The target is a DUF2493 domain-containing protein from Candidatus Cloacimonadota, or possibly one domain of it.

Target sequence: MKLAVIGNKDFFGYKLFCKTISRHQNITTIISGGAPGTDAMAKRYAAENEIDFLEFPPQYDKFGPEAKHYRDRQIVDNCDMVLAFWDGNCEGTSYTIDYARKIKKKVIIKKIICQDVHI

Starting minibinder: GIDLEKLKKLAYSAIDDAQFLAHETLDSMKEDSGVSEKEIEAFESIAKPIIRFLYSILKIIKILMAQ

In silico complex, binder last:
């Protein structure tokens, strides 16, 4: 199973991350966007567990202001399922969840507690 | 002198521990039929500011490191 991992950039709860993701069986590839927080923990988890990792960084030179949204669509298009670590407020995570639901990909949301302001 | 890098690592660890404990507690409360949604919401309202306080400490440490 190819698992897309998305979520808040201000989420640093690696213990919770590991417990949540380990409930999903037969992960062959973790797919992420290369952002801090959730994405960084997905990269760390893949490395520590010898799981293949596929990263879609935004291509600002190619797509300009749309680069993040295009990247978010790439993540979803290439996965079997989405696991989102989301505080309910992060707009970037909301966009990706909405797109995944639009194209009928399975989405599982783990609610997390983060700061309301930038770090 | 004070080792600000070590303090930063301790702050990240504290946030990680607090996030984990809060969610383990919430999961346990949600699985307990004797715990109401109102009680769950009350716990969240206490846990959220505690975690946000730890984020504020991390922010202060980062400001001190930039000096």

All structures here are computed, and the effects on binding are estimates drawn from them that no experiment has tested.

## Mutant 1: F20Y

With the starting design as the reference, what does F20Y do in the binder's first helix?

Prediction: The swap is harmless, with no clear gain. Phe20 lies against the target's helical residues Lys15, Leu16 and Lys19, and tyrosine touches the same ones. The ring is preserved, and the added hydroxyl seems to matter little. The reference stays.

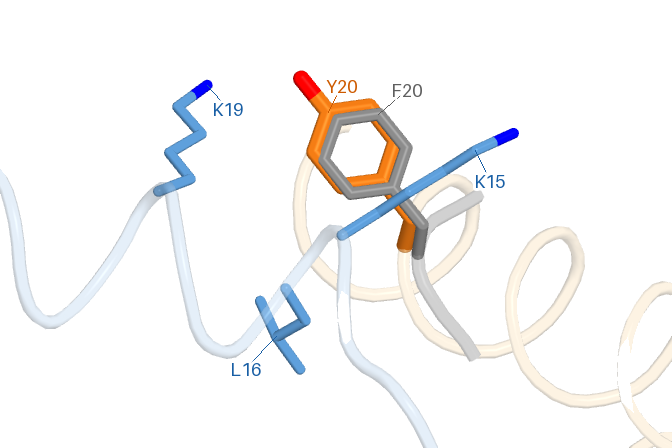
F20Y beside the target's Lys15, Leu16 and Lys19, with the old side chain gray, the new one orange and target residues blue. Only one of the repeated predictions is pictured each time, with dashes for its possible hydrogen bonds; some don't hold up in repeat predictions, and the text doesn't count them.

## Mutant 2: Q19N

What happens when Q19N shortens the neighboring binder side chain by one carbon?

Prediction: The mutant is less likely to bind, by the model. Gln19 touches the target's Phe11 and Ile113 and hydrogen-bonds to the Ile113 backbone. Asparagine keeps the amide but may not reach that far. This is an inference, since the mutant has no reliable modelled placement. The swap is dropped.

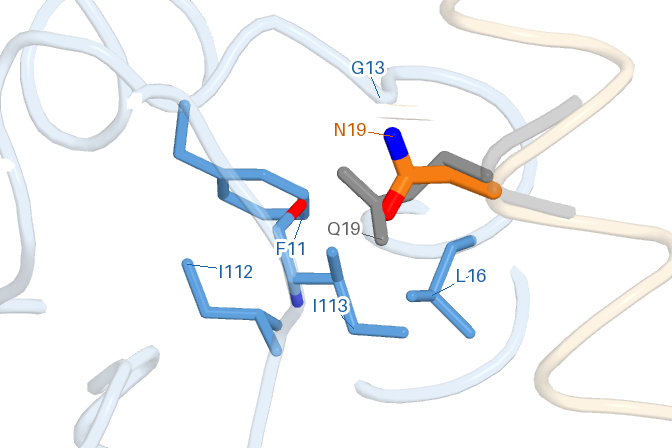
Q19N with the target's Phe11, Gly13, Leu16, Ile112 and Ile113.

## Mutant 3: D17N and E44F

How does the binder fare with D17N in its first helix and E44F in its second?

Prediction: Expected affinity is about unchanged. Asp17's salt bridge to the target's Lys15 becomes a hydrogen bond from Asn17. Glu44's salt bridge to the target's Lys111 gives way to Phe44 resting against Lys111 and Ile113, while the binder's His23 loses touch with the target's Ile112. The new contacts may offset the lost ones, or these salt bridges may contribute little. Neither swap is kept.

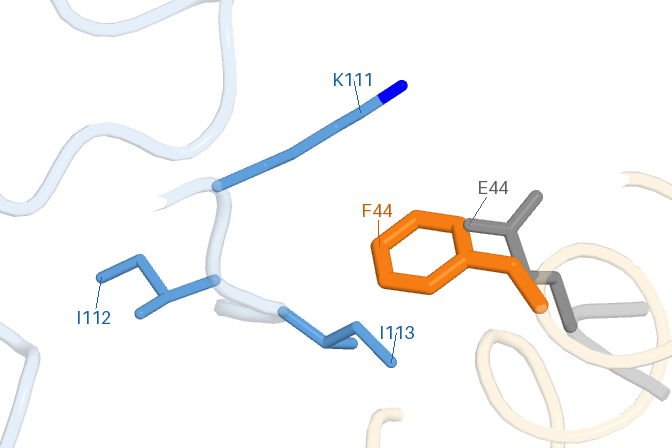
E44F near the target's Lys111, Ile112 and Ile113.

## Mutant 4: F20E

What if F20E puts an acid at binder position 20?

Prediction: The calculation disfavors it. Glutamate might seem a natural partner for the target's Lys15 and Lys19, but the model cannot dock this mutant with confidence. Lysine has a long hydrocarbon stem below its charge, and covering those stems and the target's Leu16 with a ring probably matters more than adding a charge. Phe20 stays.

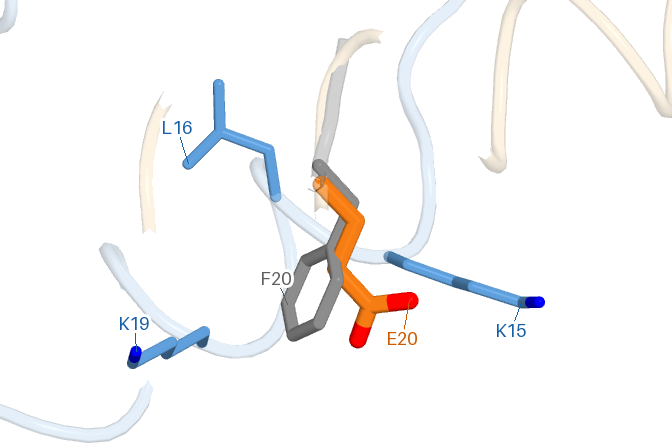
F20E alongside the target's Lys15, Leu16 and Lys19.

## Mutant 5: D16V and F20W

What comes of pairing D16V with F20W, one helical turn apart?

Prediction: The pair is expected to reduce affinity sharply, and no dependable complex emerges. In the reference, Asp16 nestles against the target's Gly13, Tyr14 and Lys15 and hydrogen-bonds to the backbone of Tyr14 and Lys15. A valine side chain cannot make such bonds. Tryptophan may also be too bulky for Phe20's place, so the blame cannot be assigned. Both swaps are discarded.

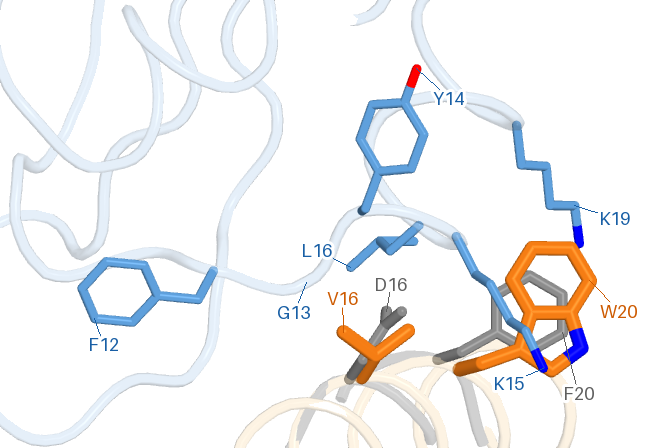
D16V and F20W with the target's stretch from Phe12 to Leu16, and its Lys19.

## Mutant 6: Y12E and E24K

How do Y12E and E24K, both in the first helix, affect the complex?

Prediction: The modelled interaction gets weaker, and the binder's position becomes uncertain. Tyr12 leans on the target's Phe12, an oily partner poorly suited to glutamate. Glu24 forms a salt bridge with the target's Lys19, which a lysine would tend to repel. Either change could account for the loss, and neither is kept.

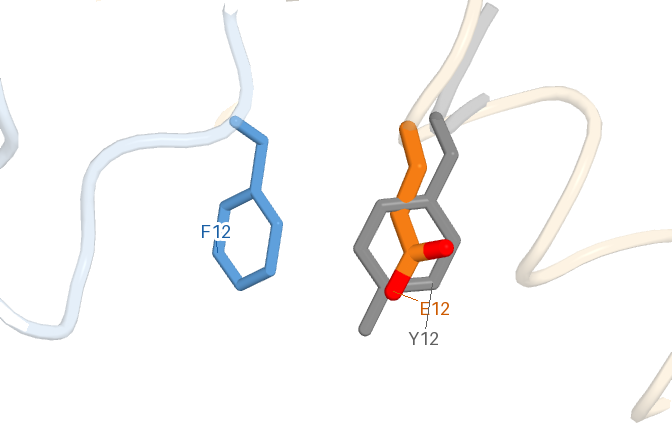
Y12E next to the target's Phe12.

## Mutant 7: Y12L

What does Y12L do at the binder position facing the target's Phe12?

Prediction: This swap is strongly favored by the calculation. Leucine keeps the contact with Phe12, and the interface shifts around it. New hydrogen bonds run from the binder's Gln19 to the target's Gly13 backbone, from Tyr55 to the Phe12 backbone, and from Ser56 to Gln115.

Some contacts go: the binder's Asp16 and Gln19 no longer press against the target's Tyr14 and Ile113, respectively, and the Glu44 salt bridge disappears. A smaller hydrophobic side chain plausibly lets both helices settle better against the target's loops. This mutant becomes the reference.

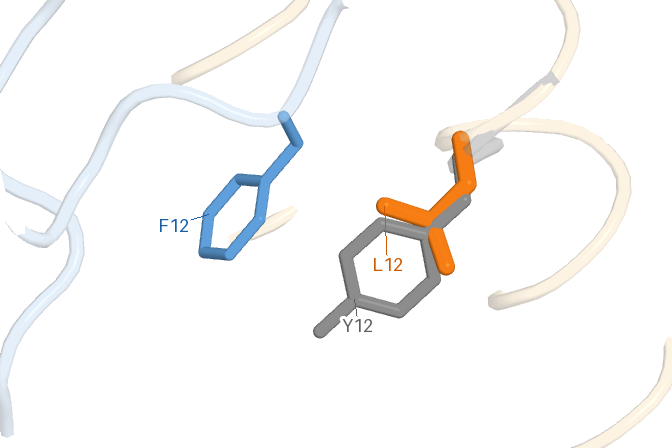
Y12L next to the target's Phe12.

## Mutant 8: F20Y and H23D

On the Leu12 background, what do F20Y and H23D do together?

Prediction: They are expected to enhance affinity. His23 touches the target's Leu16, Ile112 and Ile113 and hydrogen-bonds to the Lys111 backbone. Asp23 keeps only Leu16 from that set but forms salt bridges with the target's Lys19 and Lys110. Tyr20 stays against Lys15 and Lys19 while letting go of Leu16.

Elsewhere, the binder's Asp27 switches from Lys110 to Lys19, its Tyr55 gains contact with the target's Asp10, and its Gln19 loses the bond to Gly13. F20Y was neutral earlier, which points to the acid between the lysines as the likely cause, though H23D is not tried alone. Both swaps enter the reference.

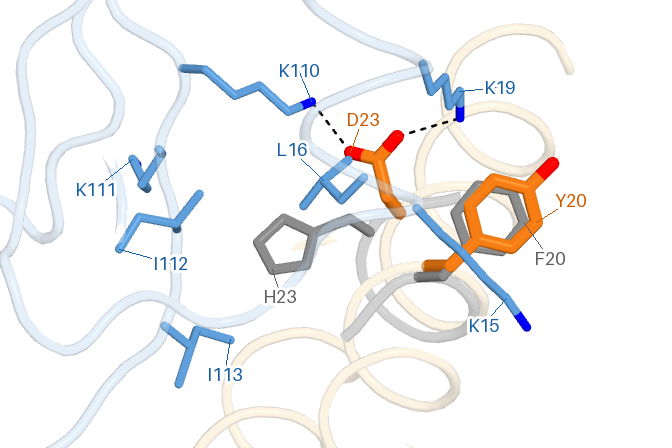
H23D and F20Y with the target's Lys15, Leu16, Lys19 and its stretch from Lys110 to Ile113.

## Mutant 9: E24D and I51Y

What follows from E24D in the first helix and I51Y in the second?

Prediction: The mutant is much less likely to bind, by the model. Asp24 keeps the salt bridge to the target's Lys19 but lacks glutamate's close packing there. Tyr51, like isoleucine, touches the target's Ile113. A turn away, however, the binder's Tyr55 loses its packing against the target's Asp10 and Phe12 and its bond to the Phe12 backbone. The new ring may dislodge Tyr55, but the swaps are not separated. Both are dropped.

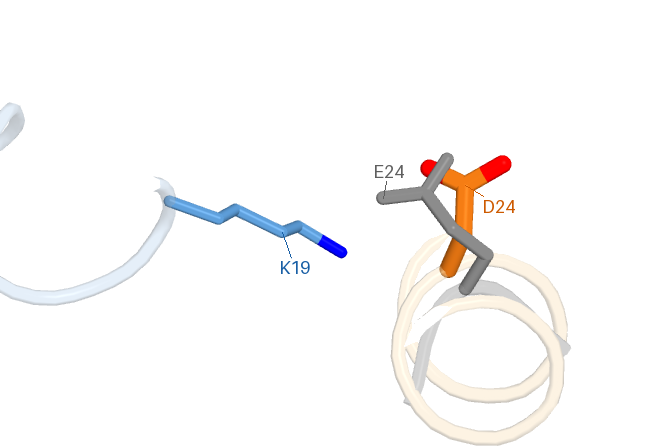
E24D facing the target's Lys19.

## Mutant 10: K62L

What is the effect of K62L, near the end of the second helix?

Prediction: It is very harmful to modelled binding. Lys62 hydrogen-bonds to the backbone of Val117 in the target's tail, whereas leucine rests against Ile119.

The changes spread to the first helix. The binder's Leu12 moves from the target's Phe12 to Val117, Asp16 loses its bond to the Tyr14 backbone, and Gln19 leaves Phe11. New contacts from the binder's Asp17 to Lys15 and Asp23 to Lys19 do not compensate. Lys62 may help hold the tail in place, and it is retained.

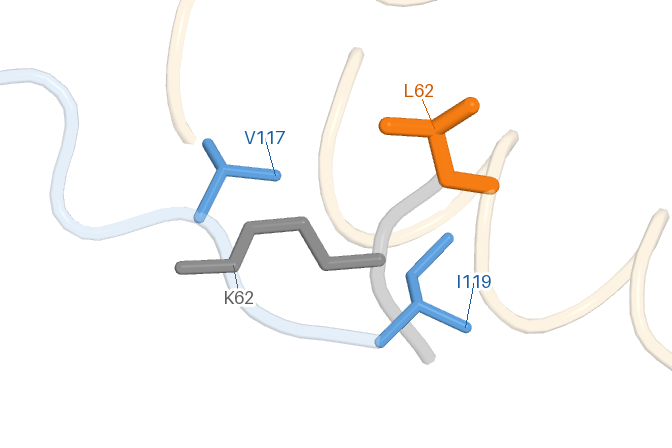
K62L with the target's Val117 and Ile119, the old binder laid onto the new pose.

## Mutant 11: S33A

Does S33A, in the loop between the binder's helices, make a difference?

Prediction: The calculation is essentially indifferent. Neither serine nor alanine makes lasting contact with the target, so removing the hydroxyl has little to disturb at the interface. The reference keeps Ser33.

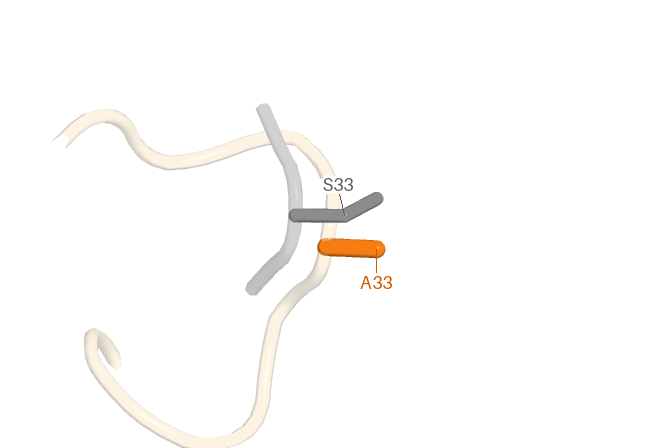
S33A, with no target residue close enough to be drawn.

## Mutant 12: I51L

What happens when I51L replaces a second-helix residue with its isomer?

Prediction: The modelled interaction gets much weaker. Leucine still touches the target's Ile113, and the binder's Gln19 even regains its bond to the Gly13 backbone. But the binder's Tyr55 comes away from the target's Asp10 and Val117, and its Leu58 also loses Val117. Tyr55 suffered in the mutant carrying I51Y too, suggesting that isoleucine's particular branching helps seat this helix. Ile51 stays.

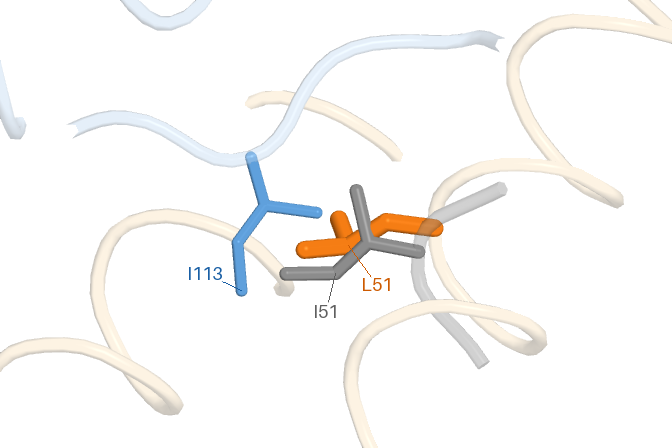
I51L against the target's Ile113.

## Mutant 13: Q19E and R52Y

How does the design respond to Q19E and R52Y, one in each helix?

Prediction: The calculation strongly disfavors the pair and finds no trustworthy binding arrangement. In the reference, Gln19 lies against the target's Phe11 and Leu16 and bonds to the Ile113 backbone, while Arg52 lies along the target's Gln115. Glutamate lacks glutamine's hydrogen-bond donor and brings a charge into hydrophobic surroundings. That is a plausible cause, though the rigid ring of Tyr52 could also contribute. Neither is adopted.

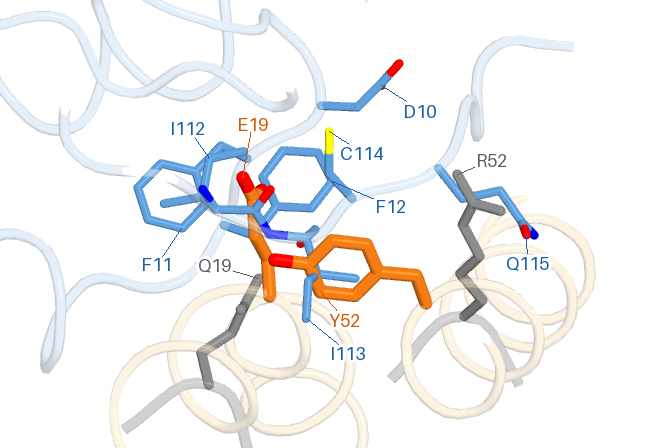
R52Y and Q19E near the target's Asp10 to Phe12 and Ile112 to Gln115, the mutant laid onto the earlier design's pose.

## Mutant 14: Y20V and Y55H

What if Y20V and Y55H exchange two binder tyrosines for smaller residues?

Prediction: A large drop in affinity is expected. Tyr55 hydrogen-bonds to the backbone of the target's Asp10 and Phe12 and touches both, along with Cys114, Gln115 and Val117. His55 retains only Cys114. Val20 keeps the target's Lys15 but trades Lys19 for Leu16.

The binder's Ser56 also loses its bond to Gln115, its Leu58 leaves Phe12 and Val117, and its Lys48 ends up near the like charge of the target's Lys111. Most of the lost contacts surround position 55, although Y20V may share responsibility. Both tyrosines stay.

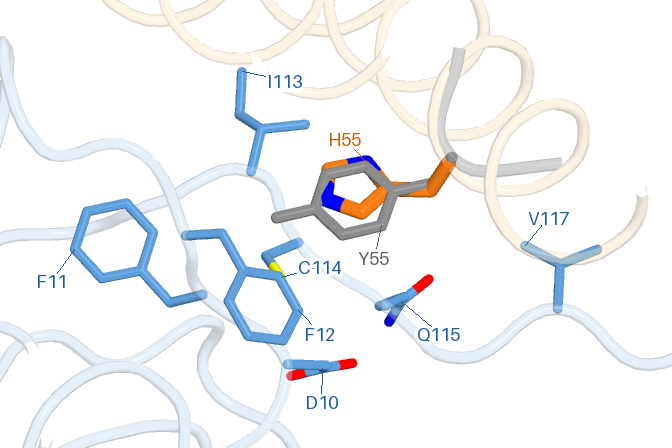
Y55H among the target's Asp10, Phe11, Phe12, Ile113, Cys114, Gln115 and Val117.

## Mutant 15: L58Y

What does L58Y do, a turn further along the second helix?

Prediction: Binding becomes far less likely in the model. Leu58 touches both the target's Phe12 and Val117, but tyrosine keeps only Phe12. The binder's Tyr55 and Lys62 lose Val117 as well, and its Ser56 no longer bonds to Gln115. The larger ring probably pushes the target's tail away. The swap is dropped.

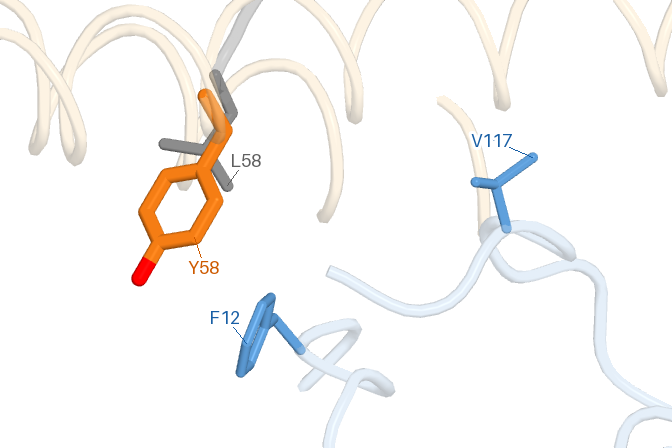
L58Y with the target's Phe12 and Val117.

## Mutant 16: Q19H and K62L

How does Q19H combine with K62L?

Prediction: The combination is very harmful to computed binding, leaving no convincing docked structure. The swaps replace Gln19 and Lys62, which bond to the target's backbone at Ile113 and Val117, respectively. Histidine's stiff ring may not reproduce glutamine's reach, but K62L was already strongly disfavored alone, so the effect of Q19H is unknown. The reference is unchanged.

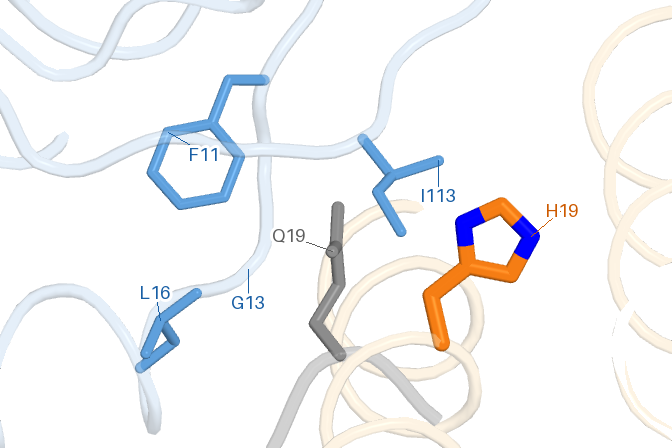
Q19H with the target's Phe11, Gly13, Leu16 and Ile113.

## The final design

The best design overall is mutant 8, carrying Y12L, F20Y and H23D. Its modelled interface is confident, and it is predicted to be much more likely to bind than the starting design.

Final sequence: GIDLEKLKKLALSAIDDAQYLADETLDSMKEDSGVSEKEIEAFESIAKPIIRFLYSILKIIKILMAQ

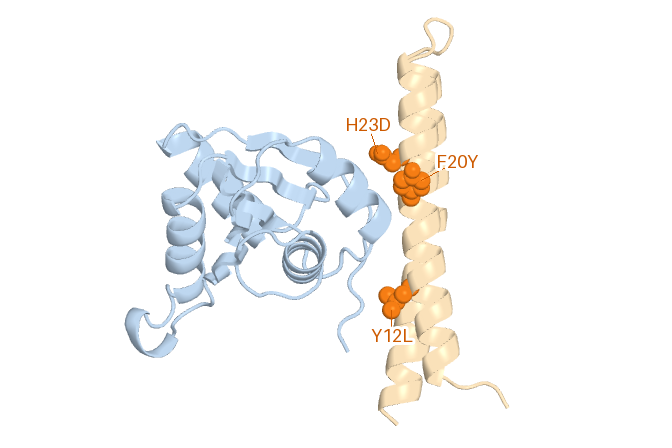
The whole final complex, with the target pale blue, the binder pale orange and the side chains that differ from the start as orange spheres.

## What this target wants

Along the binder's first helix, the predictions favor leucine at position 12 against the target's Phe12, glutamine at 19 to reach the Ile113 backbone, and phenylalanine or tyrosine at 20 over the lysine stems. Acids at 23, 24 and 27 complement the basic patch formed by the target's Lys19, Arg23 and Lys110, and Asp16 bonds to the backbone of its Tyr14 and Lys15. The case for these acids rests on contacts and paired swaps.

Along the second helix, the predictions favor isoleucine at 51 against the target's Ile113, leucine at 58 between Phe12 and Val117, and lysine at 62 for the Val117 backbone. Tyr55 spans the target's Phe12 loop and its tail, and looks central, though it was only changed as part of a pair.

The calculations argue against shortening Gln19, putting an acid at 20, reshaping Ile51, enlarging Leu58 or trading Lys62 for a hydrophobic residue. Loop position 33 appears tolerant, as do 17 and 44 when changed together in the starting design. Even a conservative swap that keeps its own contact can be strongly disfavored when its neighbors lose theirs.